# Reading a Binding Surface: Mutations in a Three-Strand GripThe binder covers a patch of the target with two characters. Its middle is largely greasy and built from strands; its rim is loops, rich in positively charged arginines, with a histidine, a proline and exposed phenylalanines among them. The target is an MmcQ/YjbR family DNA-binding protein from Actinomycetes, and the binder is a small helical protein of 76 residues. All structures and all effects on binding described here come from a prediction model, not from a laboratory test, so whether any design really binds is unknown.

Target sequence: MATTEDIRRWAMALPEVGETSHFRFHVPVFQVRGRTFLGMGRDETTAVFCIDEQEANDAAAEDPAVFEAVRRPDARRSFLGLQVRLADVDDERVRELVERAWRQQAPKRLTR

Starting binder, the first template: MKFKSEEDLAKYIYEQFDKVQNGEDPKEAFSGISSYLSEEDFEELLAVGKQDRFHSYLELYQNPEFVKEIFKKANQ

In silico complex, binder last:
Amino acid sequence: MATTEDIRRWAMALPEVGETSHFRFHVPVFQVRGRTFLGMGRDETTAVFCIDEQEANDAAAEDPAVFEAVRRPDARRSFLGLQVRLADVDDERVRELVERAWRQQAPKRLTR
Amino acid sequence: MKFKSEEDLAKYIYEQFDKVQNGEDPKEAFSGISSYLSEEDFEELLAVGKQDRFHSYLELYQNPEFVKEIFKKANQ
């Protein structure tokens, strides 16, 4: 199971990554050049990744017990991000999601 | 302001975050609910609204009690 420390290590190894925290629960939130790409859930058993909506939909369809494509409660059900239950997924997959989320939010020049 | 449900209040807050992202002053955007929050919580909400859109949404998503507390105050 990927821990908060594992996710921090993988995120901080990527270019231009910084850490801030949730304003109420102080769990880690990771940013690239000030753009947030993932945050830990309140009890650190989940994390939410800013990835492509189609990729999130595909993950949720393949394993809905592990992956949820989170949406806003609005008429359009606007996509928010991919929530992952960390206990139920291989570390390698979580590390890949960290990089994909970073790549989604990073300035294009960093992702050539 | 009055809200029909916690979901409607959440929708309102998400919409105000969108207004801030489009250039509205955060204090103006959230003035309709400022009386339901402590000064500390209101300042934190304003700070969250100044972050990128994903960050603002994530903060609200991960804190359903925040919405419940405001809703309770608004309907007292």

Three stretches of strand supply most of the patch's strand residues: Arg35 to Met40, Val48 to Phe49, and Leu80 to Gln83 of the target. The target's loops add His22, Phe23, Arg24, Arg72 and Pro73. Each mutant below is compared with the current template, which changes only when a mutant is predicted to do better.

## 1. Mutant Y57P

Q: Binder residue Tyr57 sits in helix 4. What does the mutation Y57P do?

A: It brings a large predicted loss, and the template stays. Tyr57 hydrogen-bonds to the target's Arg72 and packs against Arg72 and Leu80. With Pro57, the model finds no placement it trusts. The likely reason is that proline disrupts a helix, which would disturb neighboring contacts as well as its own.

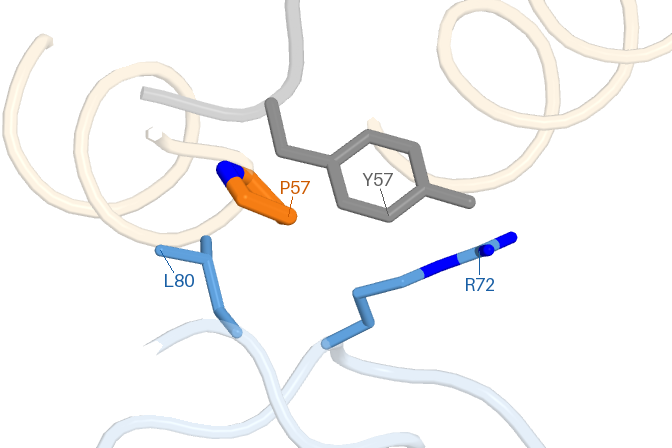
Y57P laid onto the earlier design's pose, with the old side chain in gray, the new one in orange and target residues Arg72 and Leu80 in blue. In every panel, a dashed line is a polar contact in that particular model; the discussion ignores those that don't recur across predictions.

## 2. Mutant D41V, D52Q

Q: Asp41 is in the binder's helix 3 and Asp52 in the loop before helix 4. What happens when D41V and D52Q are made together?

A: The pair gives a large predicted loss, so the template is kept. Asp41 forms a salt bridge with the target's Arg24. Asp52 hydrogen-bonds to the side chain and backbone of Thr36 and packs on Arg35 and Thr36. The mutant has no dependable pose. Both mutations remove a negative charge near target arginines, which probably hurts, but their shares cannot be separated.

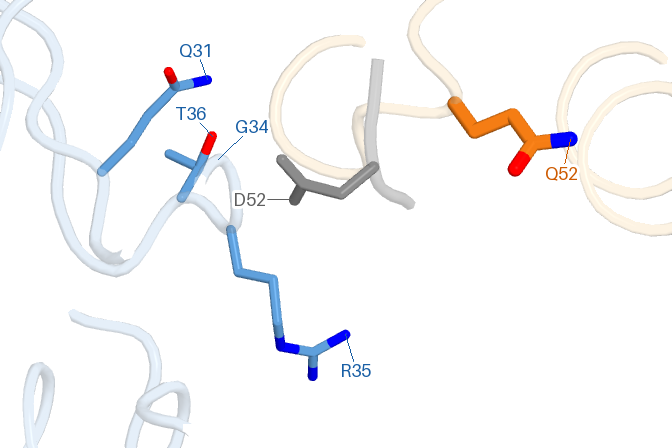
D52Q laid onto the earlier design's pose, near target residues Gln31, Gly34, Arg35 and Thr36.

## 3. Mutant E44F, F54S

Q: Glu44 lies in helix 3 of the binder and Phe54 in helix 4. What do E44F and F54S do together?

A: A large predicted loss follows; the template is unchanged. Glu44 packs on the target's Phe23 and makes a salt bridge with Arg24. Phe54 reaches into the greasy middle, touching Thr36, Phe37, Val48, Phe49, Cys50 and Leu80. Neither new residue can be placed reliably. Serine is small and polar, a poor match for that greasy ground, though E44F may share the blame.

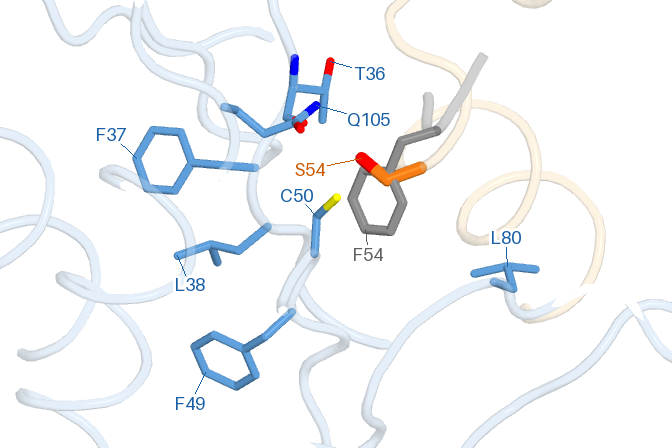
F54S laid onto the earlier design's pose, with target residues Thr36, Phe37, Leu38, Phe49, Cys50, Leu80 and Gln105.

## 4. Mutant E7D, F54H

Q: Glu7 is in the binder's helix 1; Phe54 is in helix 4. How does the mutant carrying E7D and F54H fare?

A: This is a plain predicted loss, and the template remains. Asp7 loses Glu7's contact with the target's Pro73. His54 keeps only Thr36 and Cys50 from Phe54's wide set of contacts. Nearby, binder residue His55 lets go of Thr36, while Asp52 and Gln62 gain hydrogen bonds to Gln31 and His22. Histidine is aromatic but more polar than phenylalanine, which may explain the thinner packing; E7D could also contribute.

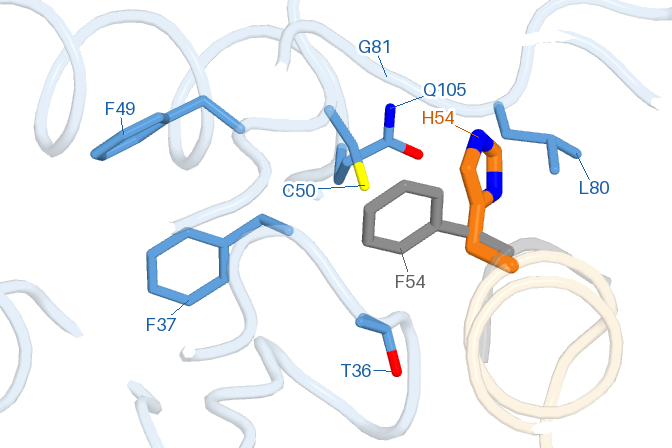
F54H in its own predicted pose, with target residues Thr36, Phe37, Phe49, Cys50, Leu80, Gly81 and Gln105.

## 5. Mutant E15W

Q: Glu15 sits in helix 1 of the binder, at the edge of the interface. Does E15W matter?

A: There is no clear predicted gain or loss, and the template is retained. Glu15 only grazes the target's Arg72, and Trp15 only grazes Asp74. Elsewhere, Phe54 picks up Leu38 while His55 drops its hydrogen bond to Gln31. A large aromatic ring probably adds little where it finds almost nothing to pack against.

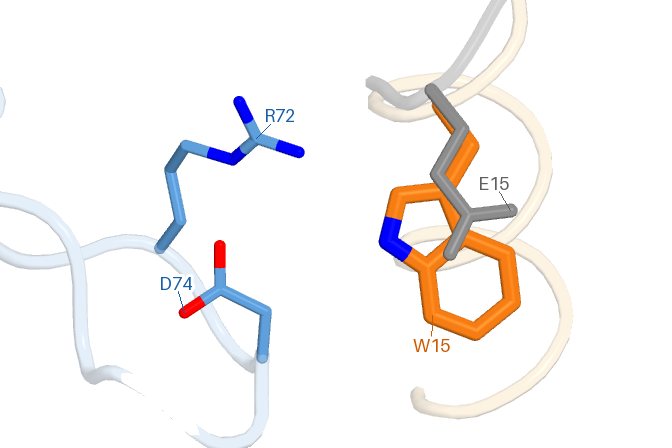
E15W with target residues Arg72 and Asp74.

## 6. Mutant N63F, F66K

Q: Asn63 is in the binder's loop after helix 4, and Phe66 is in helix 5. What is the effect of N63F with F66K?

A: The effect is a large predicted loss, leaving the template as it is. Asn63 packs on the target's Phe25 and Phe66 on its Arg24. The mutant's pose is too uncertain to show new contacts. Lys66 would put a positive charge where Phe66 lies against an arginine, a likely source of repulsion, but the part played by N63F is unknown.

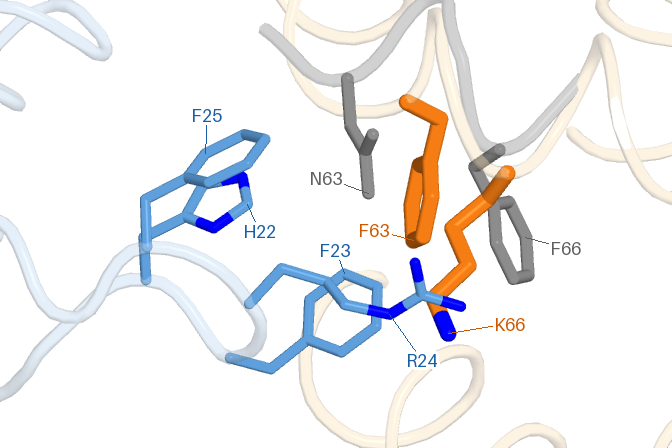
N63F and F66K laid onto the earlier design's pose, near target residues His22, Phe23, Arg24 and Phe25.

## 7. Mutant Q62L

Q: Gln62 is in helix 4 of the binder. What does Q62L, a swap to a greasy side chain of similar size, do?

A: On its own it causes a large predicted loss; the template holds. Gln62 packs on the target's His22, and its side chain hydrogen-bonds to the backbone of Met40. The model cannot place the mutant with confidence. Leucine cannot make that hydrogen bond, which is the probable cost.

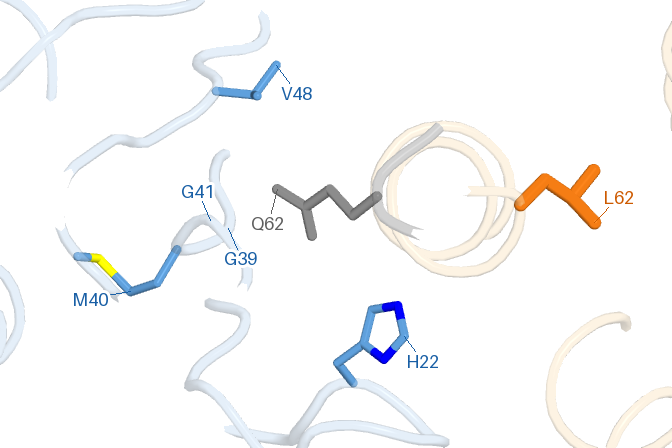
Q62L laid onto the earlier design's pose, with target residues His22, Gly39, Met40, Gly41 and Val48.

## 8. Mutant F54Q, N63G

Q: Binder residues Phe54, in helix 4, and Asn63, in the following loop, change together. What do F54Q and N63G do?

A: They produce a large predicted loss, and the template is not replaced. Phe54's broad packing across the target's strands and Asn63's contact with Phe25 are both at stake, and no reliable pose shows what survives. Glutamine is polar and ill suited to the greasy middle, so F54Q is a reasonable suspect, though N63G is not cleared.

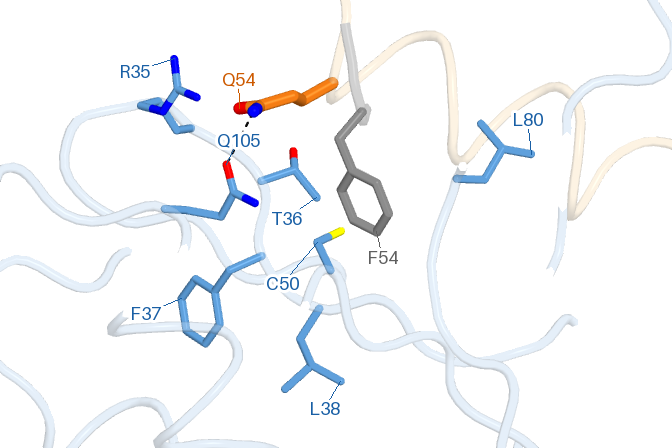
F54Q with target residues Arg35, Thr36, Phe37, Leu38, Cys50, Leu80 and Gln105.

## 9. Mutant Y14D

Q: Tyr14 sits in the binder's helix 1. What follows from Y14D?

A: A large predicted loss, so the template stands. Tyr14 packs on the target's Arg72 and Pro73; Asp14 has no pose the model trusts. An acid near an arginine might sound attractive, but aspartate lacks the ring that packs here, and that loss seems to outweigh any benefit from charge.

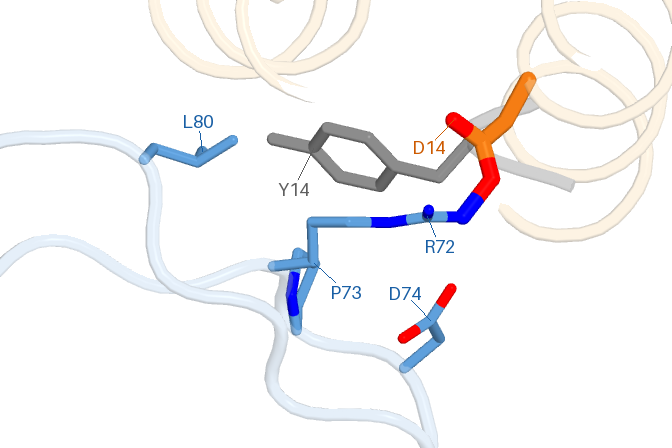
Y14D with target residues Arg72, Pro73, Asp74 and Leu80.

## 10. Mutant E59A, F66L

Q: Glu59 is in helix 4 of the binder and Phe66 in helix 5. What do E59A and F66L do as a pair?

A: Together they give a plain predicted gain, and both enter the template. Glu59 hydrogen-bonds to the target's His22 and to the backbone of Phe23, and its own backbone also bonds to His22. Ala59 keeps just the packing on His22 and Phe23. Leu66 moves from Arg24 to Phe23, a greasy partner that suits it. Binder residue Lys11 gains a salt bridge with Asp74, but Pro73 loses its contacts with Glu7 and Lys11. The credit cannot be divided, and the lost hydrogen bonds make the gain hard to read from contacts alone.

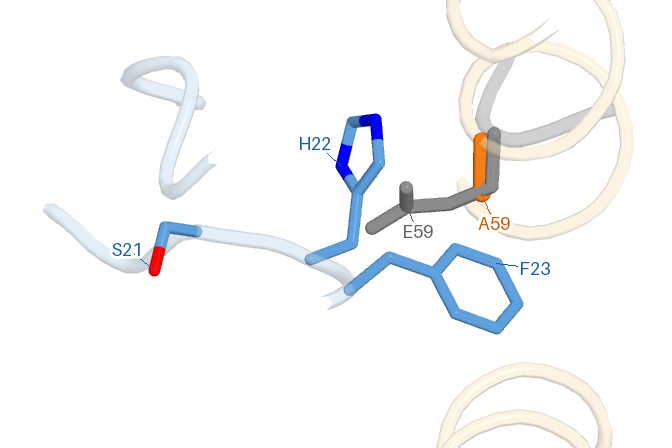
E59A with target residues Ser21, His22 and Phe23.

## 11. Mutant Y57D

Q: Position 57 in the binder's helix 4 returns, now in the new template. What does Y57D do?

A: It yields a plain predicted gain and is added to the template. Tyr57's hydrogen bond to the target's Arg72 gives way to a salt bridge from Asp57, while packing on Leu80 remains. Opposite charges probably favor this swap. Binder residue Arg53 also hydrogen-bonds to the backbone of Arg77, although it now lies near Arg72, a like charge.

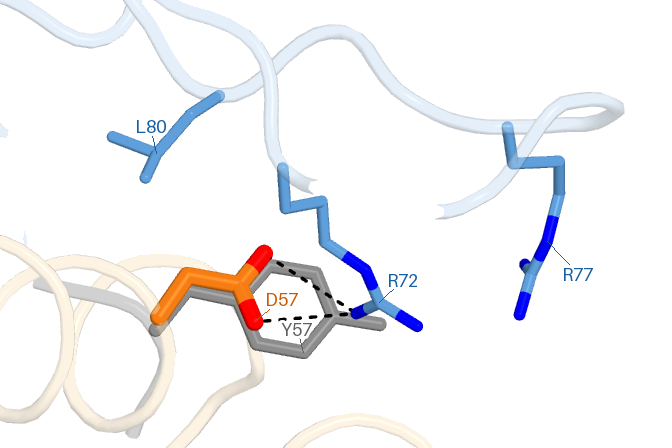
Y57D with target residues Arg72, Arg77 and Leu80.

## 12. Mutant Q62R

Q: Gln62 of helix 4 is tested again in the updated template. Can the longer, charged arginine of Q62R replace it?

A: No: the result is a large predicted loss, and the template is kept. Gln62 now hydrogen-bonds to the target's His22 and the backbone of Met40. Arg62 can also form hydrogen bonds, yet the mutant finds no convincing pose. Its greater size and positive charge are the likely problem.

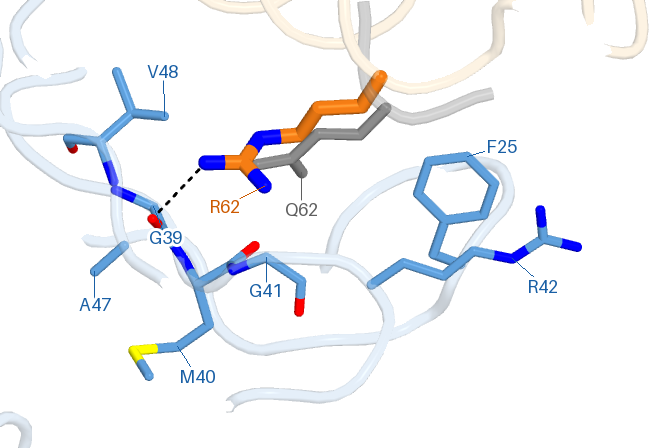
Q62R with target residues Phe25, Gly39, Met40, Gly41, Arg42, Ala47 and Val48.

## 13. Mutant K11V, R53P

Q: Lys11 is in helix 1 of the binder and Arg53 at the start of helix 4. What happens with K11V and R53P?

A: The model gives a plain predicted loss, and the template does not change. Val11 still packs on the target's Pro73 and adds Asp74. Pro53 loses Arg53's packing on Arg77 and hydrogen bond to its backbone. Meanwhile Phe54 loses Phe37, Leu38 and Val48. Proline cannot replace arginine's hydrogen bond, so R53P looks the likelier cause, though K11V is not excluded.

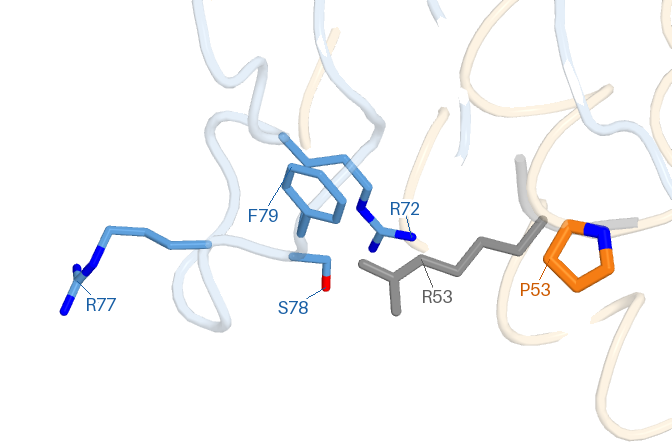
R53P with target residues Arg72, Arg77, Ser78 and Phe79.

## 14. Mutant R53P, H55Y

Q: Arg53 and His55 are close together in the binder's helix 4. What do R53P and H55Y do in one mutant?

A: They bring a large predicted loss; the template survives. Arg53 holds the target's Arg77, while His55 packs on His22 and Thr36 and hydrogen-bonds to Thr36. No trustworthy pose emerges for either replacement. Losing arginine's hydrogen bond may again matter, but this pair alone cannot show which mutation does the harm.

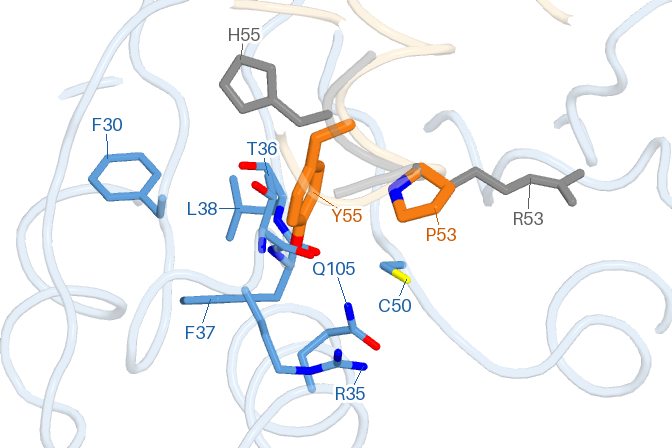
H55Y and R53P laid onto the earlier design's pose, with target residues Phe30, Arg35, Thr36, Phe37, Leu38, Cys50 and Gln105.

## 15. Mutant L45E

Q: Leu45 is in helix 3 of the binder. How much does L45E matter?

A: It causes a large predicted loss, so the template is unaltered. Leu45 makes only slight contact with the target's Phe23, and the mutant's position cannot be predicted with confidence. That small contact does not explain so large an effect. Perhaps the greasy leucine helps hold the binder itself together, where a charge would be unwelcome.

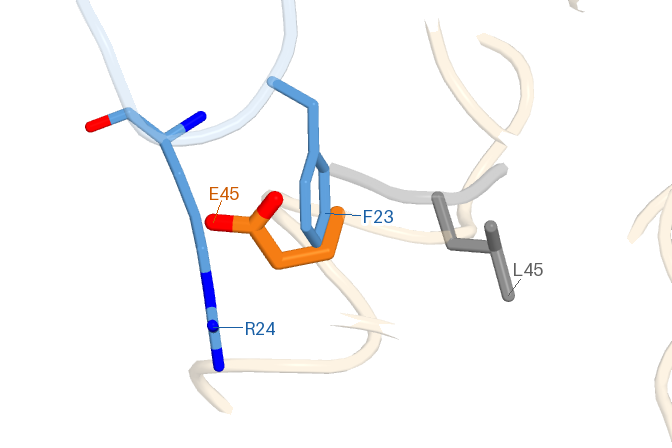
L45E laid onto the earlier design's pose, with target residues Phe23 and Arg24.

## 16. Mutant Y61A

Q: Tyr61 sits in the binder's helix 4. What does Y61A, which trims it to a stub, do?

A: The outcome is a plain predicted loss, and the template remains in place. Tyr61 packs on the target's Val70, Leu80 and Gln83 and hydrogen-bonds to Gln83. Ala61 merely brushes Leu80. Hydrogen bonds from Glu44 and Arg53 to the target's backbone disappear too. Alanine is probably too small to fill the space and has no polar group to reach Gln83.

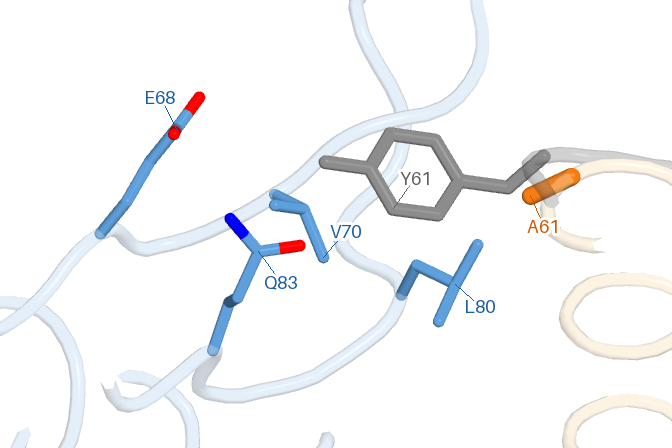
Y61A with target residues Glu68, Val70, Leu80 and Gln83.

## 17. Mutant H55Y, E65D

Q: His55 is in helix 4 of the binder and Glu65 in helix 5. What does H55Y do when paired with E65D?

A: No clear predicted gain or loss appears, and the template is kept. Tyr55 gives up His22 and the hydrogen bond to Thr36, but still packs on Thr36, adds Val29 and hydrogen-bonds to the backbone of Ser21. Asp65, like Glu65, just grazes Arg42. Tyrosine, also aromatic and able to hydrogen-bond, seems to trade one set of contacts for another.

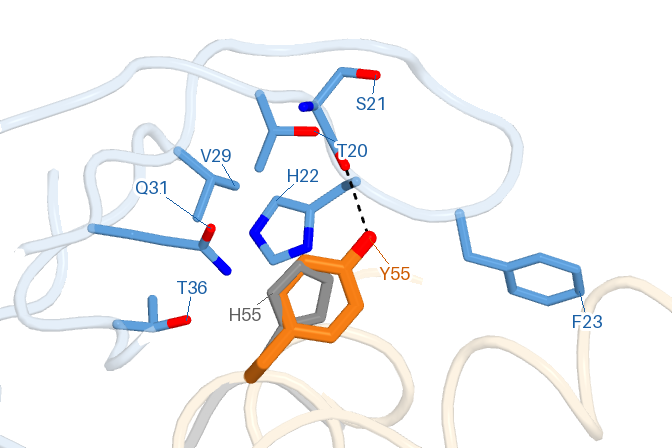
H55Y with target residues Thr20, Ser21, His22, Phe23, Val29, Gln31 and Thr36.

## The final template

The best design carries E59A, F66L and Y57D. Compared with the starting binder it shows a large predicted gain, and the model places its interface with confidence.

Final binder: MKFKSEEDLAKYIYEQFDKVQNGEDPKEAFSGISSYLSEEDFEELLAVGKQDRFHSDLALYQNPELVKEIFKKANQ

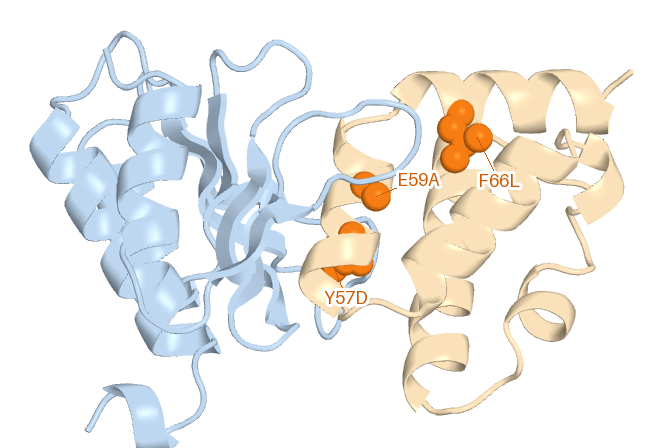
The whole final complex, with the target in pale blue, the binder in pale orange and the side chains that differ from the start as orange spheres.

## What this target wants from a binder

The predictions favor a greasy aromatic at binder position 54, over the target's Thr36, Phe37, Phe49 and Leu80. Serine, histidine and glutamine all do worse there, though each arrives with a second mutation. Tyr61 supports the same area, and cutting it to alanine is costly by itself.

Position 62 favors glutamine: leucine and arginine each fail alone, so neither grease nor a larger charged group replaces it. Near the target's Arg72, the two positions differ. Position 57 accepts aspartate and gains from it, whereas position 14 appears to need its aromatic ring. Acids at 41 and 52 look worth keeping beside Arg24 and Thr36, but they are tested only together.

Around Phe23, leucine at 66 and alanine at 59 are favored as a pair. Position 55 tolerates tyrosine when E65D accompanies it, which makes R53P the stronger suspect in the failed R53P, H55Y mutant. Proline is best avoided at 57 and probably at 53. A charge at 45 is also best avoided, even though that residue hardly meets the target.